The target was a bacterial histidinol-phosphatase, an enzyme of histidine biosynthesis. Its binding site combined hydrophobic side chains from strands and a helix with loops rich in glycine and acidic residues.

Target sequence: MFEEELAFAGDLAGAAGEIALSLFGTDLRVKLKPDHSPVTEADTSIEAMVRERVRERYPSDAVLGEEGGLEGGGSRRWIVDPIDATKNFADGVQIWGTLIALAVDDEPVLGVVNAPALGERYEAVRGGGARLNGQPIRVSRADRLNRAFVLHGSVELVLEGPYAAPLQEVFRDARRNRGFGDFWGHMLVARGSADAMFERELATWDFAAVQVIVEEAGGRVTTFEGGPLEHGGSVLSTNRVLHDEILARLKGSAW

Starting nanobody: QLQLVESGGGLVQAGGSLRLSCTASGRTYGMGWFRQGPGKEREFVASINWSGSSTYYADSVKGRFTISRDNAKNTLYLQMNSLKSEDTAVYYCAKAWGLIPNSYYYEEEGYDVWGKGTRVTVSS

The predicted pose of the binder on its target:
């Protein structure tokens, strides 16, 4: 179910990748600095292309994107982050990608993450499992925190906010930790290379595609409170086996 | 199909209080209250995200009205204190689209399911 939509999302992500790659890593910042940020131009062009193609193929579907907001209504909504990790893109760091999801009745049902500078395309549809470059992927099997590789997006996660103290304990007790952030940390969980990924304050377009892919790889995704994701909230992705232990550590220390 | 049913409306004297409830028949996300006074366009009153961590109010009701929710009961509340004649309106409960930015919680376009309304009359 939704296989045609997944193929369409893959085509969008591929076209987006060509646009973004044409600007990535070039010496264009001298020519574009005052008026043409490479990030702003690429984001705007990709989102416009996505909106046009959705309008053509699925004229009744809504689109929610970082740059243009919500357009349209109805039960089906395409969710687009034209370039996730835009700061990495602008700085010439390879960890950036296009994130595309479809939500039906407010539930994400498919996702595509295309990271062309890494040569990685992740995709999933509900019930279809998750794939990286066409090959099935699954989360890891680590069953204890002291055997786990855990990830975060930035150190502010453990320095500030109500979860700082319990997260410091989690990262201290884990076998290994790194700041492999943004969409990529969640994809490392989905492919079984890492065991948990922690982020806070994510927009809907940052997590919708990621959620489907991690869950279809056999993982689990919630807020730090263990609840459903919402715009602006936290996101915890795990291999599922570790999820309840991690939630318990977050809950027991925060009160 | 999700349904929203408001209750708690009625006649109250100025300066009084009233509590509105809205029960949802299924899963919701952000929710809001809107109102339509006599001869006026429907306007935003208050909204709340699913977790309850973010609440928003129209300037005209700030400090007097409190929005809250009980997710175990699928129920949204609006506590209205220090009521004024200007608060006379039909009050509508609405369910926001899931997974949208909170900036849309001030606008009718951010909501996809609406209740039929409950009337509040504030007498002098």
């Amino acid at each position: 179910m939704f296989e045609e939509e997944l193929a369409f999302a893959g085509d969008l992500a591929g076209a987006a990748g060509e646009i973004a790659l044409s600007l990535f890593g070039t010496d264009l910042r001298v020519k574009l600095k005052p008026d043409h940020s490479p990030v702003t131009e690429a984001d705007t062009s990709i989102e416009a292309m996505v909106r046009e193609r959705v309008r053509e193929r699925y004229p009744s579907d809504a689109v929610l994107g970082e740059e243009g907001g919500l357009e349209g209504g109805g039960s089906r909504r395409w969710i687009v982050d034209p370039i996730d990790a835009t700061k990495n893109f602008a700085d010439g760091v390879q960890i950036w990608g296009t994130l595309i999801a479809l939500a039906v009745d407010d539930e994400p049902v498919l996702g595509v993450v295309n990271a062309p500078a890494l040569g990685e395309r992740y995709e999933a549809v509900r019930g279809g499992g998750a794939r990286l470059n066409g090959q099935p992927i699954r989360v890891s099997r680590a069953d204890r925190l002291n055997r786990a590789f855990v990830l975060h997006g930035s150190v502010e996660l453990v320095l500030e906010g109500p979860y700082a103290a319990p997260l410091q304990e989690v990262f201290r007790d884990a076998r290994r930790n790194r700041g492999f952030g943004d969409f990529w940390g969640h994809m490392l969980v989905a492919r079984g290379s890492a065991d948990a990924m922690f982020e806070r304050e994510l927009a809907t377009w940052d997590f919708a595609a990621v959620q489907v892919i991690v869950e279809e790889a056999g993982g689990r995704v919630t807020t730090f409170e263990g609840g459903p994701l919402e715009h602006g909230g936290s996101v915890l992705s795990t291999n599922r086996v570790l999820h309840d232990e991690i939630l318990a550590r977050l809950k027991g220390s925060a009160w | 199909q999700l349904q929203l049913v408001e209750s708690g409306g009625g006649l109250v004297q100025a300066g009084g209080s009233l509590r509105l409830s809205c029960t949802a028949s299924g899963r919701t996300y952000g929710m809001g209250w809107f109102r339509q006074g006599p001869g006026k366009e429907r306007e935003f009153v208050a909204s709340i995200n699913w977790s309850g961590s973010s609440t928003y109010y129209a300037d005209s009701v700030k400090g007097r009205f409190t929005i809250s929710r009980d997710n175990a009961k699928n129920t949204l509340y609006l506590q209205m204190n220090s009521l004024k004649s200007e608060d006379t309106a039909v009050y509508y409960c609405a369910k926001a689209w899931g997974l949208i930015p909170n900036s849309y919680y001030y606008e009718e376009e951010g909501y996809d399911v609406w209740g039929k309304g409950t009337r509040v009359t504030v007498s002098s």

Residues are numbered sequentially along each chain, not by an antibody scheme. All structures and binding effects here, however plausible, were computed rather than measured.

In the starting model, binder Leu99 lay against target Pro108, Thr204 and Phe207, and binder Pro101 against target Leu64, Trp205 and His231. Target Asp106 engaged binder Tyr29, Lys95 and Gly98, while target Glu230 engaged binder Asn49, Trp50 and Ser51. Each variant carried replacements in the best nanobody so far, called the template.

The sequence containing Y29N and P101N was predicted to bind far more loosely than the template. Binder Tyr29 had hydrogen-bonded to target Glu107 and the Asp106 backbone, and binder Pro101 had supplied a rigid, nonpolar ring. Asparagine offers neither tyrosine's reach nor proline's rigidity, but no reliable pose emerged to show which loss mattered.

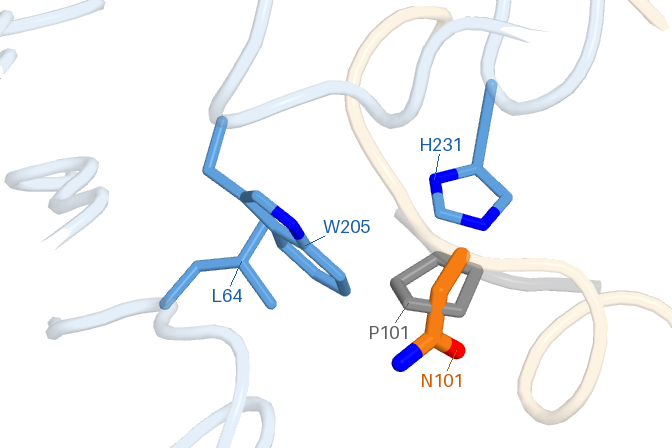
P101N beside target Leu64, Trp205 and His231, with the old side chain gray, the new one orange and target residues blue. Here and below, any dashes link polar atoms that lie close in one sampled model; the text follows the consensus of the predictions, so the two can differ.

The computed verdict on I100G with S103E was greatly reduced binding. Binder Ile100 had only grazed the target, and Ser103 had no lasting partner. The variant could not be placed with confidence; glycine may have loosened the loop, or glutamate may have suited this acidic site poorly.

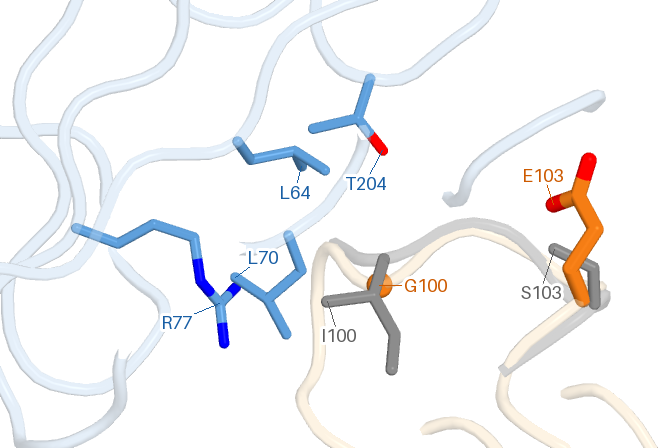
I100G and S103E with target Leu64, Leu70, Arg77 and Thr204.

For the W97F and I100N variant, modelled binding was much weaker than the template's. Binder Trp97 had rested on target Gly73 and Gly74, where the absence of side chains lets a flat ring approach the backbone. Phenylalanine shrank that ring and asparagine made position 100 polar, but without a dependable pose neither could be singled out.

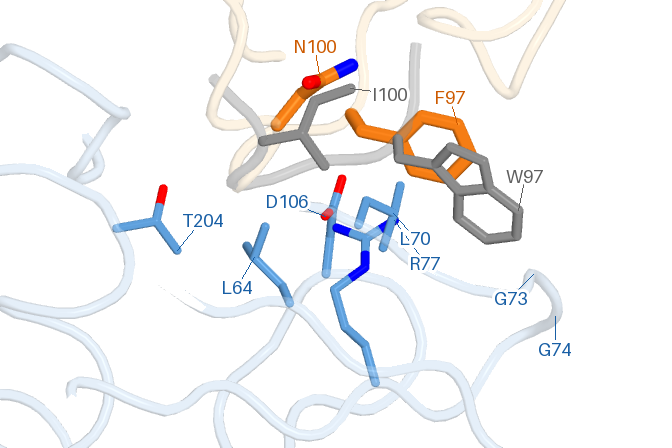
W97F and I100N with target Leu70, Gly73, Gly74 and Arg77.

With Y29G and Y104R, predicted binding fell sharply. Binder Tyr29 had contacted target Asp106 and Glu107, while binder Tyr104 had lain against target Leu70 and hydrogen-bonded to its backbone. Each tyrosine thus combined packing with a polar bond, and losing either might explain why no clear binding mode remained.

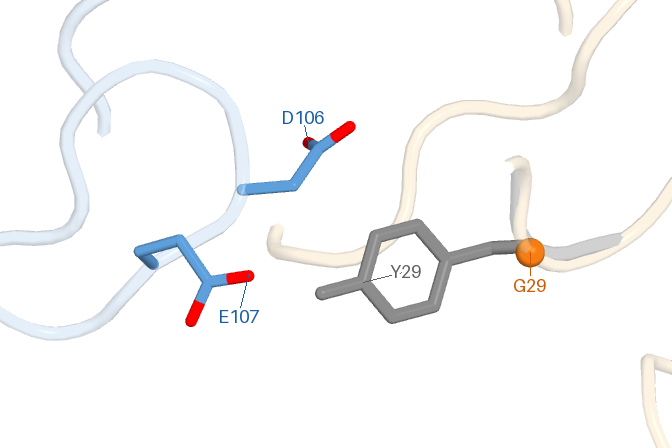
Y29G, overlaid on the earlier design's pose, with target Asp106 and Glu107.

The complex with the I100L variant was predicted to be far less tight than the template's. Binder Ile100 had merely brushed target Leu64, Leu70, Arg77, Thr204 and His231, and leucine differs from it only in branching. These light contacts did not explain so large an effect, and the variant's placement was uncertain.

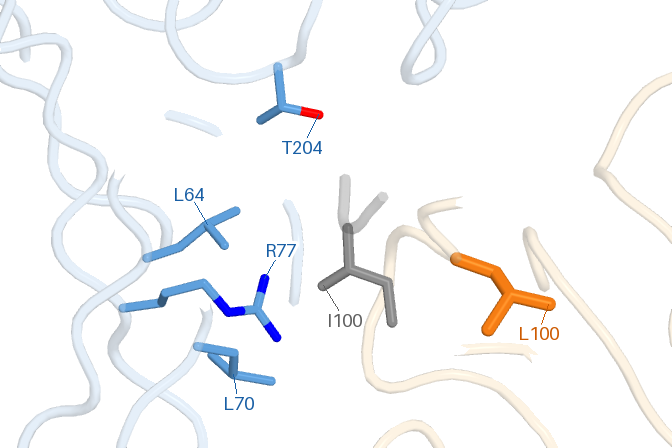
I100L, overlaid on the earlier design's pose, with target Leu64, Leu70, Arg77 and Thr204.

The outcome of R27M with W97S was a large loss of predicted binding. Binder Arg27 had leaned on target Pro228, and binder Trp97 on the target's glycine pair. Serine offers little of tryptophan's surface, a plausible cost, although methionine also removed a positive charge and no trustworthy pose was found.

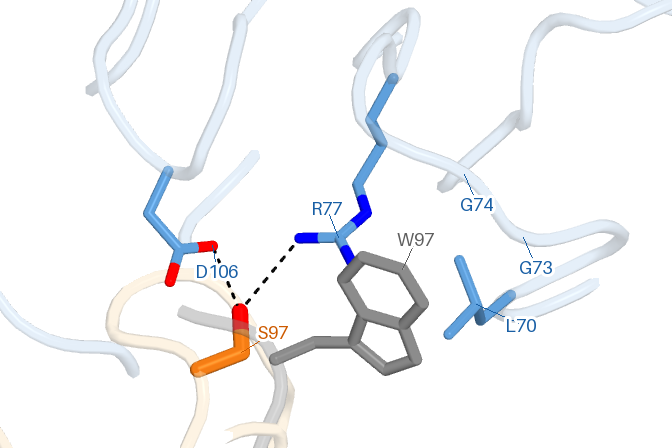
W97S with target Gly73, Gly74, Arg77 and Asp106.

The sequence containing L99G was expected to bind much more loosely. Binder Leu99 had nestled against target Pro108, Thr204 and Phe207, with a backbone hydrogen bond to Thr204. This single replacement left no convincing pose, suggesting that leucine served as a hydrophobic anchor and perhaps also steadied the loop.

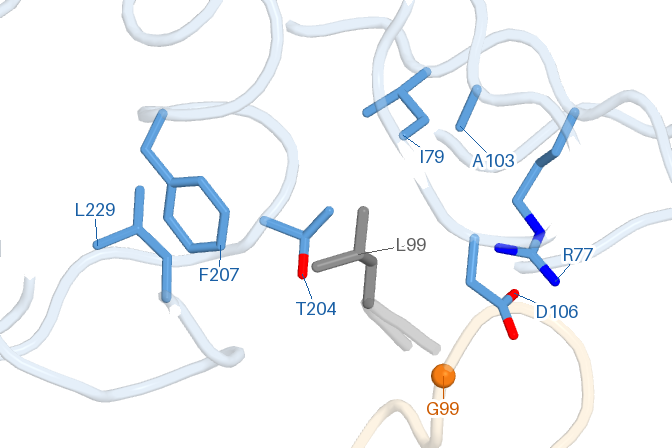
L99G, overlaid on the earlier design's pose, with target Ile79, Asp106, Thr204 and Phe207.

The verdict on G110Q was improved predicted binding. Binder Gly110 had made no steady contact, and glutamine only skimmed target Leu70. Elsewhere, however, binder Trp97 gained packing against target Ser75, and binder Ile100 against target Arg77. The benefit may therefore have been indirect, through a better-seated loop. This variant became the template.

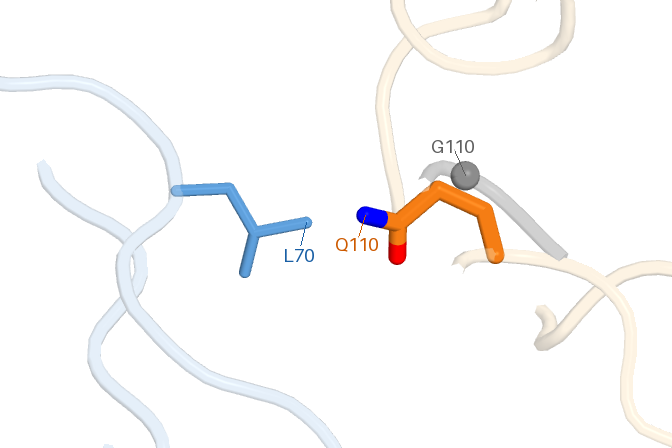
G110Q with target Leu70.

For the I100L and Q110A variant, computed binding was weaker than the new template's. Binder Ile100 had packed against target Leu70 and Arg77, whereas leucine kept only Arg77. Alanine at binder position 110 also lost glutamine's light touch on target Leu70, so both replacements withdrew from the same residue, possibly explaining the decline.

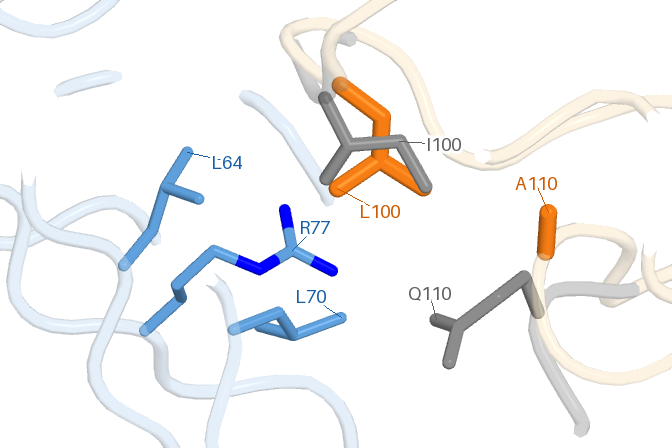
I100L and Q110A with target Leu64, Leu70 and Arg77.

With I100G and Q110G, expected binding dropped steeply. Both binder side chains had reached target Leu70, and without them the pose was unresolved. Because position 110 had reverted, this was the starting nanobody with I100G alone, which suggested that glycine at 100 was enough to unsettle the original interface.

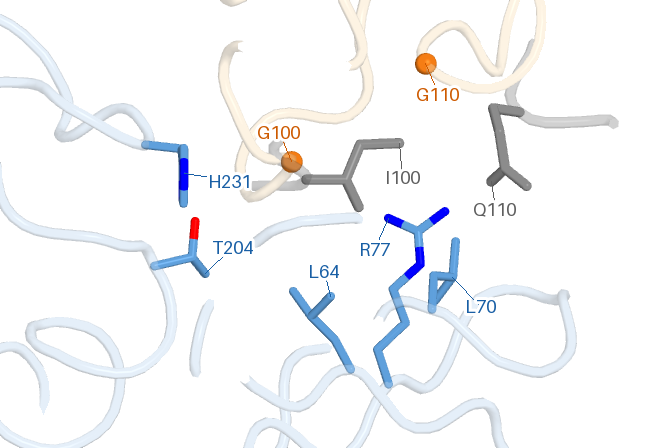
I100G and Q110G with target Leu64, Leu70, Arg77, Thr204 and His231.

The complex with the L99T and I100Y variant was modelled as much less tight than the template's. Binder Leu99 had fitted against target Asp106, Pro108 and Phe207, and binder Ile100 against target Leu70 and Arg77. Threonine may have been too short and polar, or tyrosine too bulky; no reliable arrangement distinguished these possibilities.

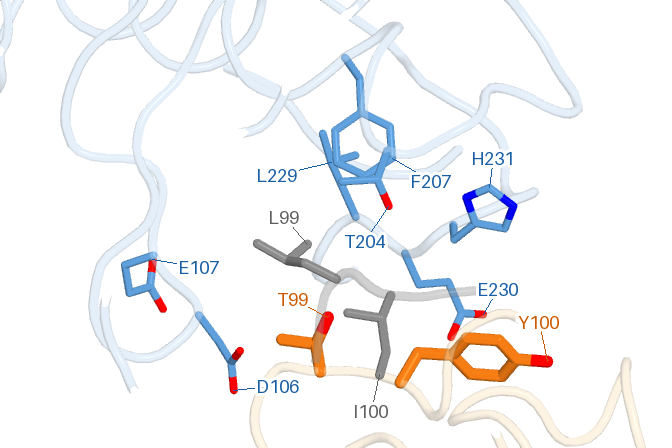
L99T and I100Y, overlaid on the earlier design's pose, with target Asp106, Thr204, Phe207 and His231.

The outcome of A96L with W97R was a gain in predicted binding. Binder Trp97 had covered target Gly74 and Ser75, whereas arginine hydrogen-bonded to the Gly74 backbone. Exposed backbone can suit a long hydrogen-bond donor, although this one approached the like charge of target Arg77, and binder Ile100 lost its packing there. Binder position 96 made no steady contact before or after, but leucine could have helped indirectly. Both replacements entered the template.

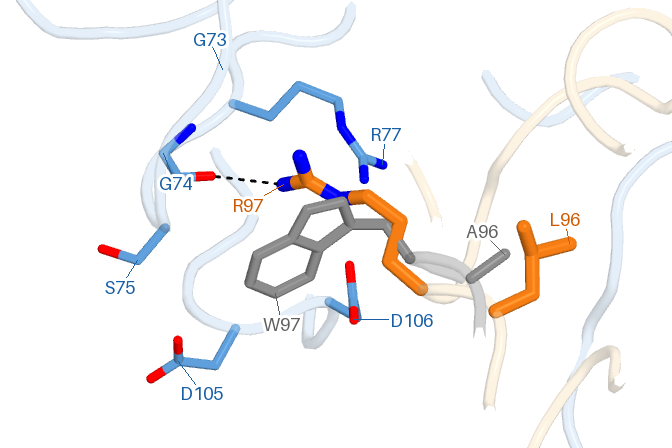
W97R and A96L with target Gly74, Ser75, Arg77 and Asp106.

The sequence containing R97N was predicted to bind far more loosely. The shorter asparagine gave up the bond to target Gly74 and instead packed against and hydrogen-bonded to target Asp106. Meanwhile, binder Gly98 lost its backbone bonds to target Arg77 and Asp106 and found the backbone of target His231. Binder Tyr29 and Trp50 gained packing against target Pro228 and Glu225, respectively. The interface appeared to have shifted, with new contacts that did not repay the old ones.

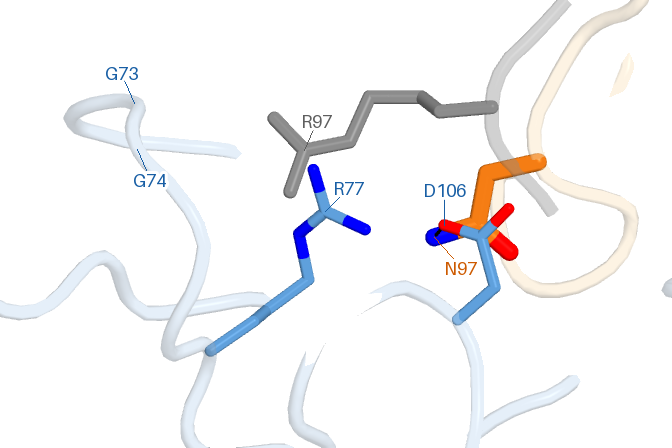
R97N with target Gly73, Gly74, Arg77 and Asp106.

The computed verdict on W50T with P101T was greatly reduced binding. Binder Trp50 had spanned target Gly227 and Pro228, and binder Pro101 had met target Leu64, Trp205 and His231. Threonine probably reproduced neither ring's fit, but the pose was uncertain and the two effects could not be separated.

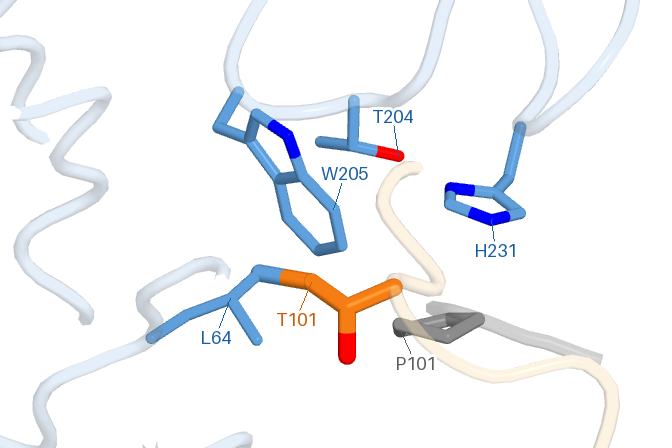
P101T with target Leu64, Thr204, Trp205 and His231.

For the I100L and N102P variant, predicted binding was stronger than the template's. Binder Pro102 packed against target His231, which asparagine had only grazed, and binder Leu99 regained packing against target Thr204. Binder Leu100 kept isoleucine's faint contacts with target Thr204 and His231 and added equally faint ones with Leu70 and Arg77. Proline may have stiffened the loop in a useful shape. Since I100L had accompanied losses in earlier templates, its effect may have depended on its neighbours, and neither replacement could take sole credit. Both were carried forward.

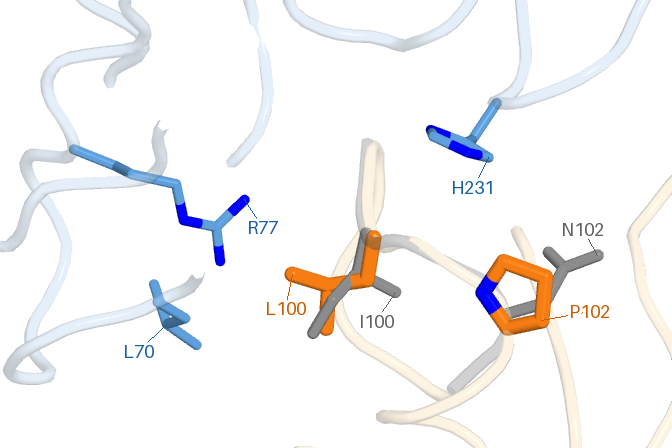
I100L and N102P with target Leu70, Arg77 and His231.

With S51R and G98D, modelled binding went far down. Binder Arg51 formed a salt bridge with target Glu225 but lost serine's side-chain hydrogen bond to target Glu230. Binder Asp98 kept glycine's backbone bonds while pressing a negative side chain against target Asp106. The salt bridge from binder Lys95 to that aspartate disappeared, as did the bond from binder Tyr29 to target Glu107. Charge repulsion was a plausible cause, though it was not tested alone.

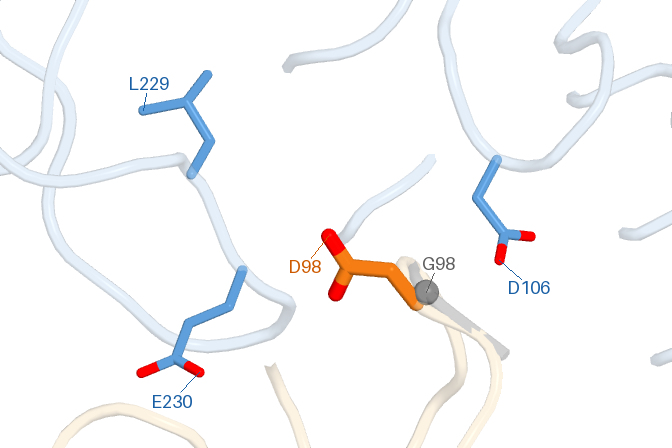
G98D with target Asp106, Leu229 and Glu230.

The best design overall carried A96L, W97R, I100L, N102P and G110Q. It was predicted to bind far better than the starting nanobody, through a confidently modelled interface in which binder Arg97 also formed a salt bridge with target Asp106.

Final nanobody: QLQLVESGGGLVQAGGSLRLSCTASGRTYGMGWFRQGPGKEREFVASINWSGSSTYYADSVKGRFTISRDNAKNTLYLQMNSLKSEDTAVYYCAKLRGLLPPSYYYEEEQYDVWGKGTRVTVSS

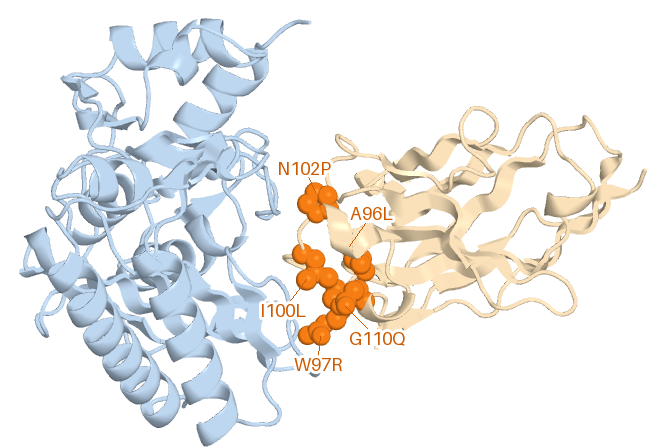
The final complex, with the target pale blue, the binder pale orange and side chains that differ from the start as orange spheres.

Taken together, the predictions favored a hydrophobic centre: leucine at binder position 99 against target Pro108, Thr204 and Phe207, and prolines at binder 101 and 102 around target His231. They favored meeting target Asp106 with the positive charges of binder Lys95 and Arg97 and the backbone of Gly98, and target Glu230 with hydrogen bonds from binder Asn49 and Ser51. Glutamine was preferred to glycine at binder 110. The aromatic binder residues Tyr29, Trp50 and Tyr104 were retained, although each was tested only alongside another replacement.

The clearest things to avoid in the binder, according to these predictions, were glycine at 99 or 100 and asparagine at 97. Paired replacements also argued against an acid at 98 and small polar residues at 101. Position 100 fared best as isoleucine or leucine, with leucine favored only in the company of the other retained replacements.